Nanobody recognition of a charged surface on a STAS domain

A protein surface that mixes acidic, basic and nonpolar groups poses an awkward problem: a binder must cover the nonpolar atoms while compensating any charges that it removes from water. The site studied here, on a STAS domain-containing protein from Thalassomonas, was of this kind. All structures and binding effects described below were computed, and experiments would be needed to confirm them.

Target sequence: MSQIEFALSAQGGTLSGEFTRHTVPTLAANTIKKLLKNDNAVLDLKAVSGVDTAGLAWLLALVEQAEKARKEVTLKHLPEDLLKLAKLSGVDHFLPIREC

Starting nanobody, numbered sequentially rather than by an antibody scheme: QVQLVESGGGSVQAGGSLRLSCAASGQTFSIIYLGWFRQAPGKEREGVAALNKRYGYTYYADSVKGRFTVSLDNAKNTVYLQMNSLKPEDTALYYCAASSRMPTGRLRPSDYNYWGQGTQVTVSA

Folding the sequences together gives this model.
Amino acid sequence: MSQIEFALSAQGGTLSGEFTRHTVPTLAANTIKKLLKNDNAVLDLKAVSGVDTAGLAWLLALVEQAEKARKEVTLKHLPEDLLKLAKLSGVDHFLPIREC
Amino acid sequence: QVQLVESGGGSVQAGGSLRLSCAASGQTFSIIYLGWFRQAPGKEREGVAALNKRYGYTYYADSVKGRFTVSLDNAKNTVYLQMNSLKPEDTALYYCAASSRMPTGRLRPSDYNYWGQGTQVTVSA
């Protein structure tokens, strides 16, 4: 059974599990608002195990909402498969990624 | 490739105004963020103002809020920095910068991958 879990942290949050069209709809409606509570949010994706274009779309929506709210977001440990999907879709440069 | 050319620097008395311009050319469609940075002698380069090219949202360092305004003329691919109520501490070499990727820090110099040569602003007491 595929699942996705969001957990708040001091600097933002973490996503764990499958990040796909089957799991993205199960994320609470206020997840992005919670993540963007602080002006400088970090979303850690190290524990994400599966991805598709629905996961990518959710991240792009996160970034768009952060820009509208005048807040900064950093994506850490972006899964390699998700980066490949973003490149194939021509949207990888819209993702705020840090090399650390 | 993106090329950035600054102009409009000069010397003014404290309390005066200057308007800096930065003309962008090349693959300007790839630009996501535009910014103004400055470096005083012996100091680190610091962010002054930034603008999201797509949405037009602006961001300012606390030291310049209410005095400086960044704006964009998309038709001319030119970003401006209107500097009012200038102070001697505003004296610096001012750089235009652009990022072709979404920055994690809007006023962080390391997130910008295209840079102009700089234009000097000198504010005398």
């Amino acid at each position: 059974m595929s699942q996705i879990e969001f957990a708040l942290s001091a600097q933002g949050g973490t996503l764990s599990g499958e990040f796909t069209r089957h799991t993205v709809p199960t994320l609470a409606a206020n997840t992005i608002k919670k993540l963007l509570k602080n002006d400088n949010a970090v979303l850690d994706l190290k524990a994400v195990s599966g991805v598709d274009t629905a996961g990518l779309a959710w991240l792009l929506a996160l970034v768009e909402q952060a820009e509208k709210a005048r807040k900064e977001v950093t994506l850490k440990h972006l899964p390699e498969d998700l980066l490949k999907l973003a490149k194939l879709s021509g949207v990888d440069h819209f993702l705020p990624i840090r090399e650390c | 490739q993106v090329q950035l050319v600054e102009s409009g620097g000069g010397s003014v008395q404290a309390g005066g105004s200057l308007r800096l311009s930065c003309a962008a050319s090349g693959q300007t469609f790839s630009i996501i963020y535009l910014g103004w940075f400055r470096q005083a002698p012996g100091k680190e380069r610091e962010g002054v103002a930034a603008l999201n090219k797509r949405y037009g949202y602006t961001y300012y360092a606390d030291s310049v809020k209410g005095r400086f305004t960044v704006s964009l003329d998309n038709a001319k691919n030119t970003v401006y920095l209107q500097m009012n109520s200038l102070k001697p501490e505003d004296t610096a070499l001012y750089y235009c910068a652009a990022s072709s990727r979404m920055p994690t820090g809007r006023l962080r110099p390391s997130d910008y991958n295209y840079w102009g040569q700089g234009t000097q602003v000198t504010v005398s007491a």

In the starting model, the binder's CDR1 and CDR2 met helical target residues, including Glu64, Glu67, Lys68, His93 and Phe94, while CDR3 reached across Pro96 to the strand bearing Glu72. Each step altered the best design so far, called the parent.

The first step, S100D + S110E, was predicted to boost binding. In CDR3, residue 100 only grazed the target's His93 before and after, and residue 110 had no lasting contact. The binder's Thr104 gained a hydrogen bond to the target's Arg98, but the replaced residues' own contacts did not explain the gain. Both replacements were carried forward.

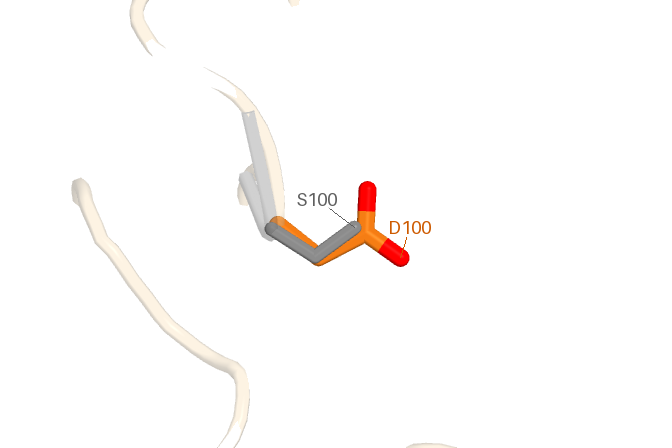
The S100D site, with no target residue near enough to draw; in close-ups, old side chains are gray, new ones orange and target residues blue. Throughout, dashed lines are the polar contacts of just the one model drawn; the text follows the consensus of the predictions, so the two can differ.

With Y57Q in CDR2, the modelled interface deteriorated sharply. Tyrosine had rested against the target's Glu67, Lys68 and Arg70, whereas glutamine lay against Arg70 and hydrogen-bonded to the backbone of Lys68. The new bond apparently could not make up for the broad surface of the ring.

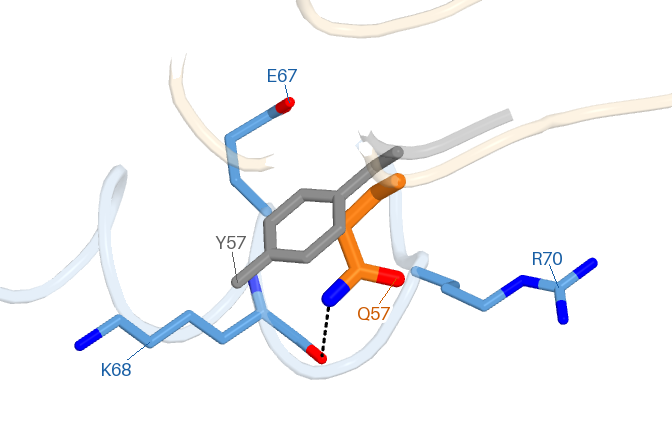
Y57Q beside the target's Glu67, Lys68 and Arg70.

R101Q in CDR3 gave a poorer predicted binder. Both side chains lay against the target's His93, although the binder's Arg108 lost its packing with the target's Arg98. Removing the positive charge may have mattered, since Arg101 formed a salt bridge with the target's Asp92 in the starting model, though not in this parent.

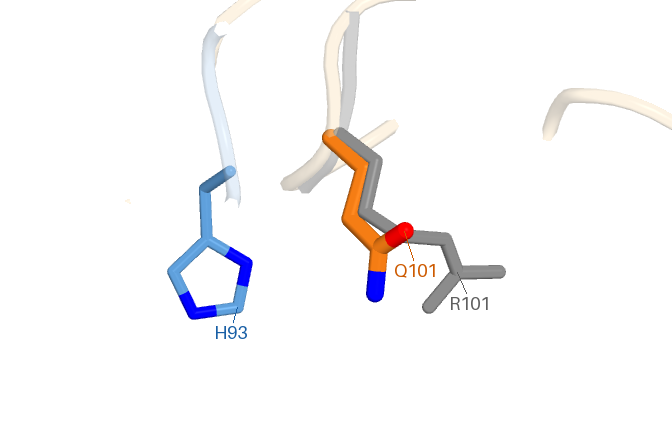
R101Q next to His93 of the target.

The CDR3 pair R106W + L107R was predicted to diminish binding. Arg106 had formed salt bridges with the target's Glu67 and Glu72 and a hydrogen bond to the Lys71 backbone; tryptophan kept only the bond from its own backbone to Glu72. Arg107 found no stable partner, and the binder's Tyr33 and Tyr59 lost contacts with Glu67 and Arg70, respectively. Lost charge pairing was a plausible cause, but the replacements were not separated.

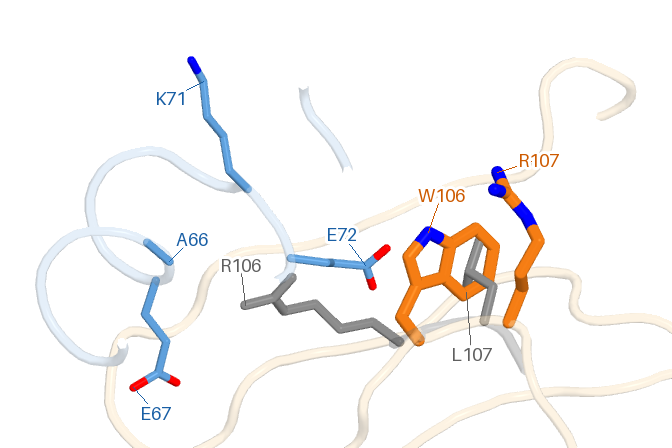
R106W + L107R with target residues Ala66, Glu67, Lys71 and Glu72.

The variant Y33D + R101G was expected to be a much weaker binder. In CDR1, Tyr33 had packed against and hydrogen-bonded to the target's Glu67, which the shorter, like-charged aspartate did not engage. Glycine at 101 left little contact with the target's His93, and the binder's Arg106 lost its bond to the Lys71 backbone. Either replacement could have caused much of the decline.

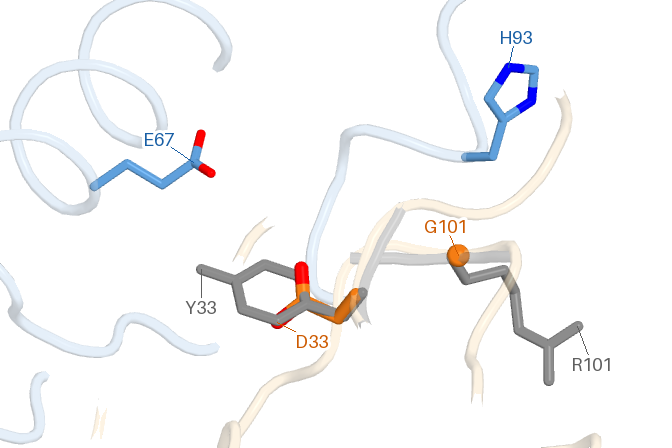
Y33D + R101G with the target's Glu67 and His93.

With Y55R + S99A, the modelled interface improved. In CDR2, Tyr55 had only brushed the target's Glu64 in the parent, whereas arginine formed a salt bridge with it. Residue 99 in CDR3 had no regular target contact in either form. The new charge pair offered a possible explanation, although the binder's Arg106 lost its salt bridge to Glu72. This variant became the parent.

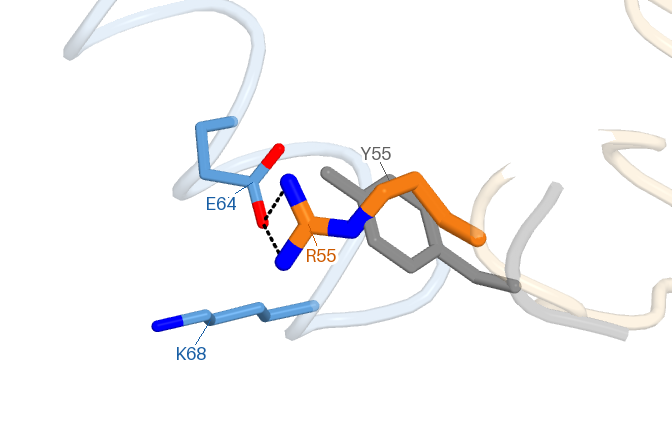
Y55R near the target's Glu64 and Lys68.

D100E left predicted binding essentially unchanged, and the parent was kept. Lengthening this acidic CDR3 side chain preserved its charge and brought no more than the same glancing contact with the target's His93.

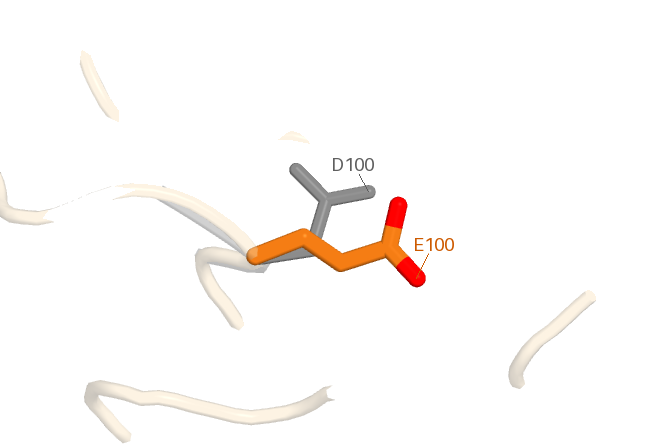
D100E, with no target residue close enough to be shown.

Y59W + R106S produced a comparable predicted binder and was not adopted. In CDR2, tryptophan gave up tyrosine's hydrogen bonds to the target's Glu67 but extended its packing from Arg70 to Lys71 and Glu72. Ser106 lost the salt bridge to Glu67, kept the backbone bond to Glu72 and added a side-chain hydrogen bond there. Gains and losses may have cancelled.

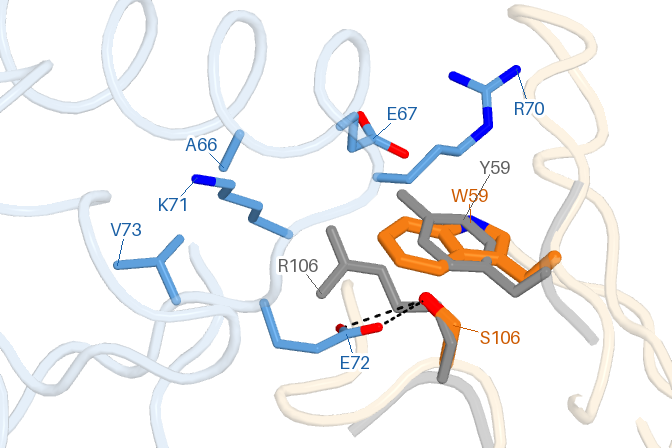
Y59W + R106S among target residues including Glu67, Arg70, Lys71 and Glu72.

The modelled interface held steady after R54H + R108N, so the parent stood. In CDR2, histidine lightly touched the target's Phe94, where arginine had made no lasting contact. Asparagine at 108 removed a positive charge close to the target's Arg98 but formed nothing in its place. Relieving that apparent repulsion brought no net benefit in this pair.

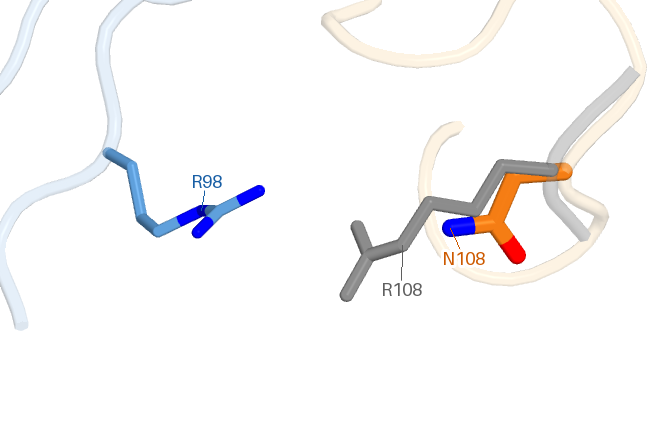
R108N and the target's Arg98.

R55V + G105D was expected to make a weaker binder. Valine could not maintain the salt bridge to the target's Glu64. In CDR3, where glycine had scarcely met the target's Glu72, aspartate pressed a negative charge against that acidic residue. Both changes looked electrostatically unfavorable, and their shares could not be distinguished.

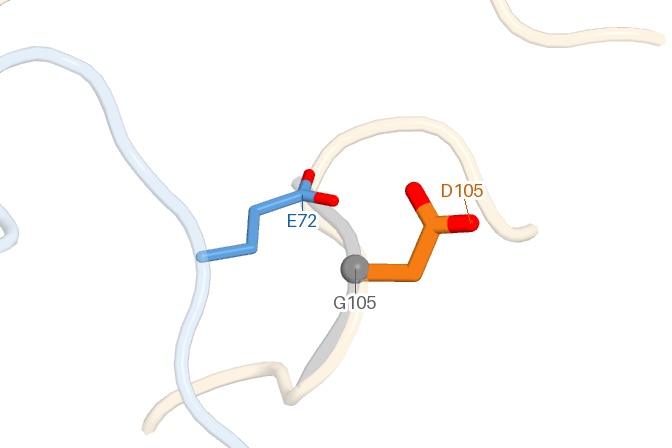
G105D beside Glu72 of the target.

A far poorer predicted binder resulted from T58Y + T104Y. Residue 58 in CDR2 remained in marginal contact with the target's Arg70. Thr104 had fitted against the target's Thr74, Pro96 and Arg98 and hydrogen-bonded to Arg98. Tyrosine lost that bond and the Thr74 contact, instead touching Ile97 and bonding to its backbone. The ring may have been too bulky for this niche, although T58Y could also have contributed.

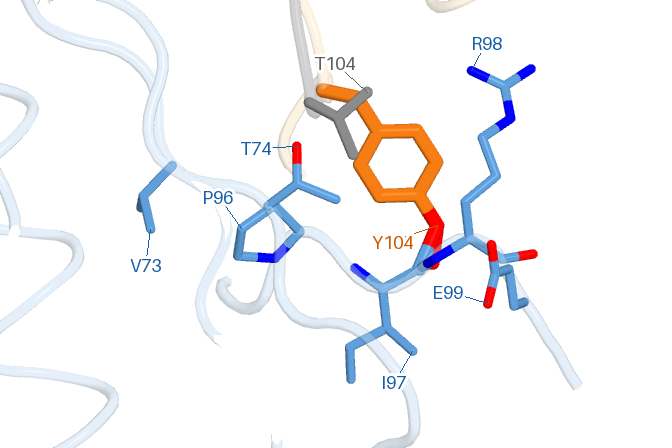
T104Y with target residues including Thr74, Pro96, Ile97 and Arg98.

R106A was predicted to diminish binding greatly. Alanine retained the backbone hydrogen bond to the target's Glu72 but lost both the packing there and the salt bridge to Glu67. This single replacement showed that the side chain mattered in the model. Serine had perhaps been tolerated because it offered its own hydrogen bond and was accompanied by Trp59.

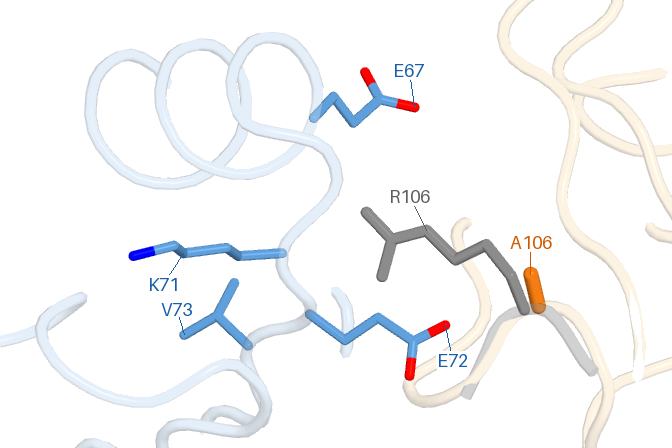
R106A facing the target's Glu67, Lys71, Glu72 and Val73.

A99S + D100S, which restored two starting residues, made no appreciable difference to predicted binding and was not retained. Residue 99 still lacked a partner, and residue 100 still skimmed the target's His93. By inference, the earlier gains owed more to Y55R and S110E, though no direct contact accounted for the latter.

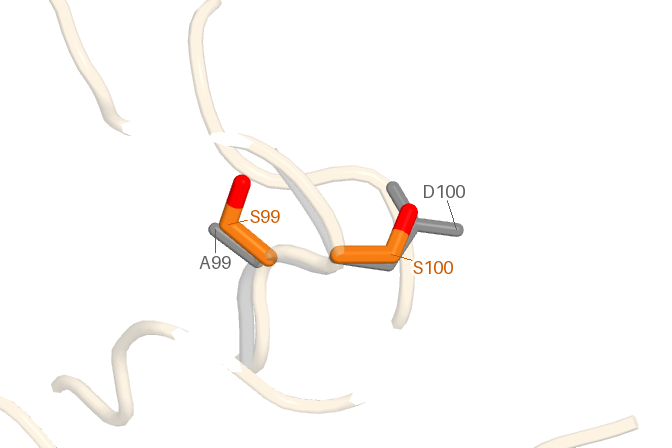
A99S + D100S, with no target residue within drawing range.

The variant D100T + L107G was expected to bind about as well as the parent, which stayed in place. These CDR3 positions made only faint contact with the target's His93 and Glu72, respectively, before and after, consistent with a peripheral role for both side chains.

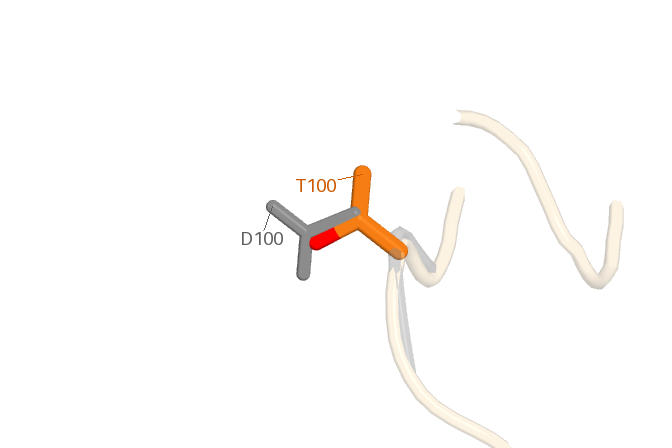
D100T, with no target residue near enough to appear.

Y59F was neutral for predicted binding and was not carried forward. Removing the hydroxyl eliminated the hydrogen bonds to the side chain and backbone of the target's Glu67, while the ring stayed against Arg70. Those bonds seemed to add little, perhaps because water could satisfy the same groups.

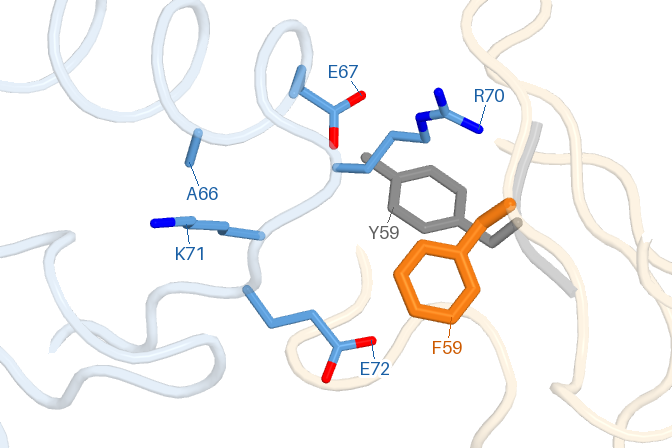
Y59F with the target's Ala66, Glu67, Arg70, Lys71 and Glu72.

Y57D yielded a better predicted binder and became the parent. Tyrosine had hydrogen-bonded to the target's Glu64 and rested on Glu67, Lys68 and Arg70, yet aspartate merely grazed Glu67 and Arg70. Direct contacts therefore did not explain the gain. Longer-range attraction to Lys68 and Arg70 might have done so, and would fit the result with glutamine, which sacrificed the ring without supplying a charge.

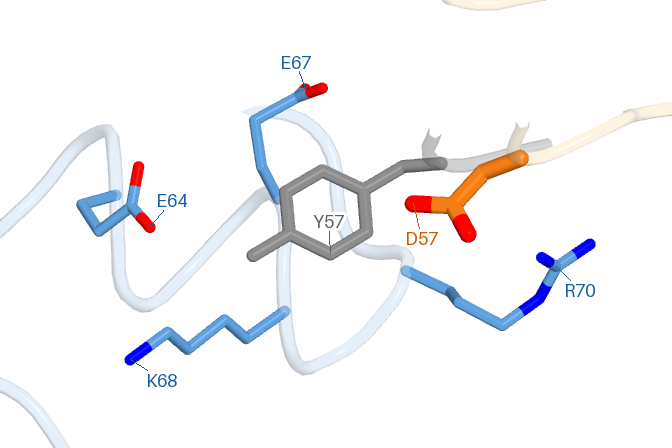
Y57D near the target's Glu64, Glu67, Lys68 and Arg70.

After I32H + M102K, the modelled interface deteriorated severely. The variant could not be placed reliably on the target, so its contacts were unknown. In the parent, Ile32 of CDR1 had covered the target's His93 and Phe94, while Met102 of CDR3 nestled among Val63, Glu67, Phe94 and Pro96 and bonded backbone to backbone with His93. Burying polar or charged groups on this largely nonpolar patch was probably costly, although neither replacement was tested alone.

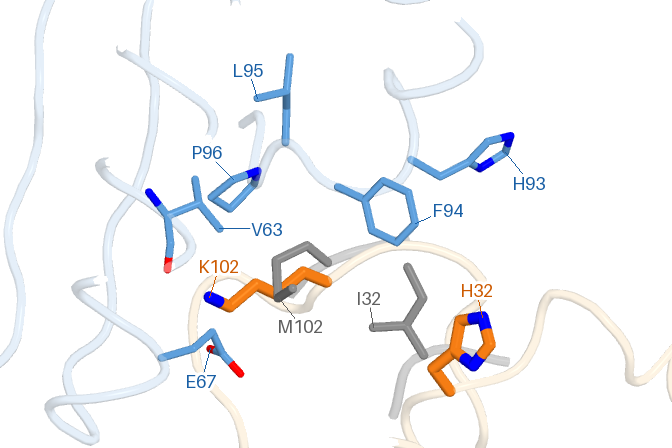
I32H + M102K laid onto the parent's pose, with target residues including Val63, His93, Phe94 and Pro96.

D57R was predicted to diminish binding markedly. Where aspartate had hardly touched the target, arginine lay against its Lys68. The binder's Tyr59 gained a hydrogen bond to Glu67, but Met102 lost contact with Val63 and Glu67. A positive charge near Lys68 and Arg70 may have disturbed the fit, in keeping with an electrostatic reading of position 57.

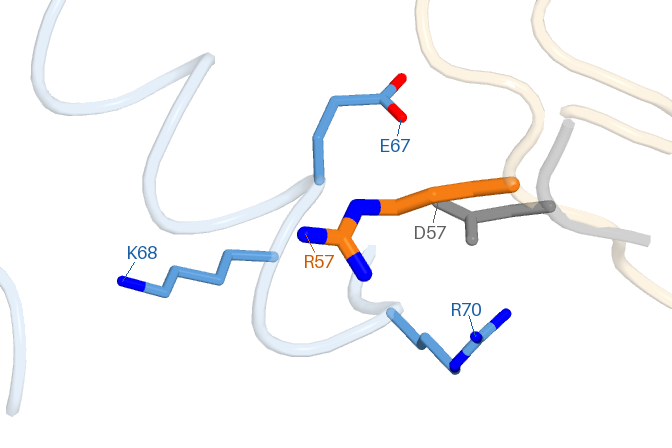
D57R alongside the target's Glu67, Lys68 and Arg70.

The best design overall carried Y55R + Y57D + S99A + S100D + S110E. It was a far better predicted binder than the starting nanobody, and its interface was modelled with confidence.

Final sequence: QVQLVESGGGSVQAGGSLRLSCAASGQTFSIIYLGWFRQAPGKEREGVAALNKRRGDTYYADSVKGRFTVSLDNAKNTVYLQMNSLKPEDTALYYCAAADRMPTGRLRPEDYNYWGQGTQVTVSA

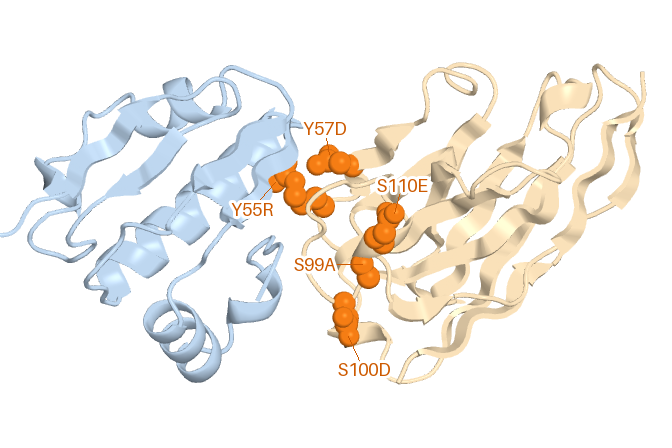
The final complex, with the target pale blue, the binder pale orange and side chains differing from the start as orange spheres.

Taken together, the predictions favored keeping the binder's nonpolar Ile32 and Met102 over the target patch around Phe94, with a compact hydrogen-bonding residue such as Thr104 near Pro96 and Arg98. Around this core, they favored polar partners for the target's acids: Tyr33 and Asn52 for Glu67, Arg106 for Glu67 and Glu72, and Arg101 for Asp92. Of these, only the arginines were tested by single replacements.

In CDR2, the predictions favored positive charge near the target's Glu64, although in the final model the binder's Arg54 supplied that salt bridge and Arg55 rested against Lys68. Aspartate was preferred at binder position 57, near the target's Lys68 and Arg70, while an aromatic ring sufficed at 59, and positions 99 and 100 were permissive. The models argued against glutamine or arginine at 57, glutamine at 101 and alanine at 106. On the less certain evidence of paired replacements, they also disfavored acids facing the target's Glu67 or Glu72, bulky rings at 104 or 106, and polar or charged side chains on the nonpolar patch.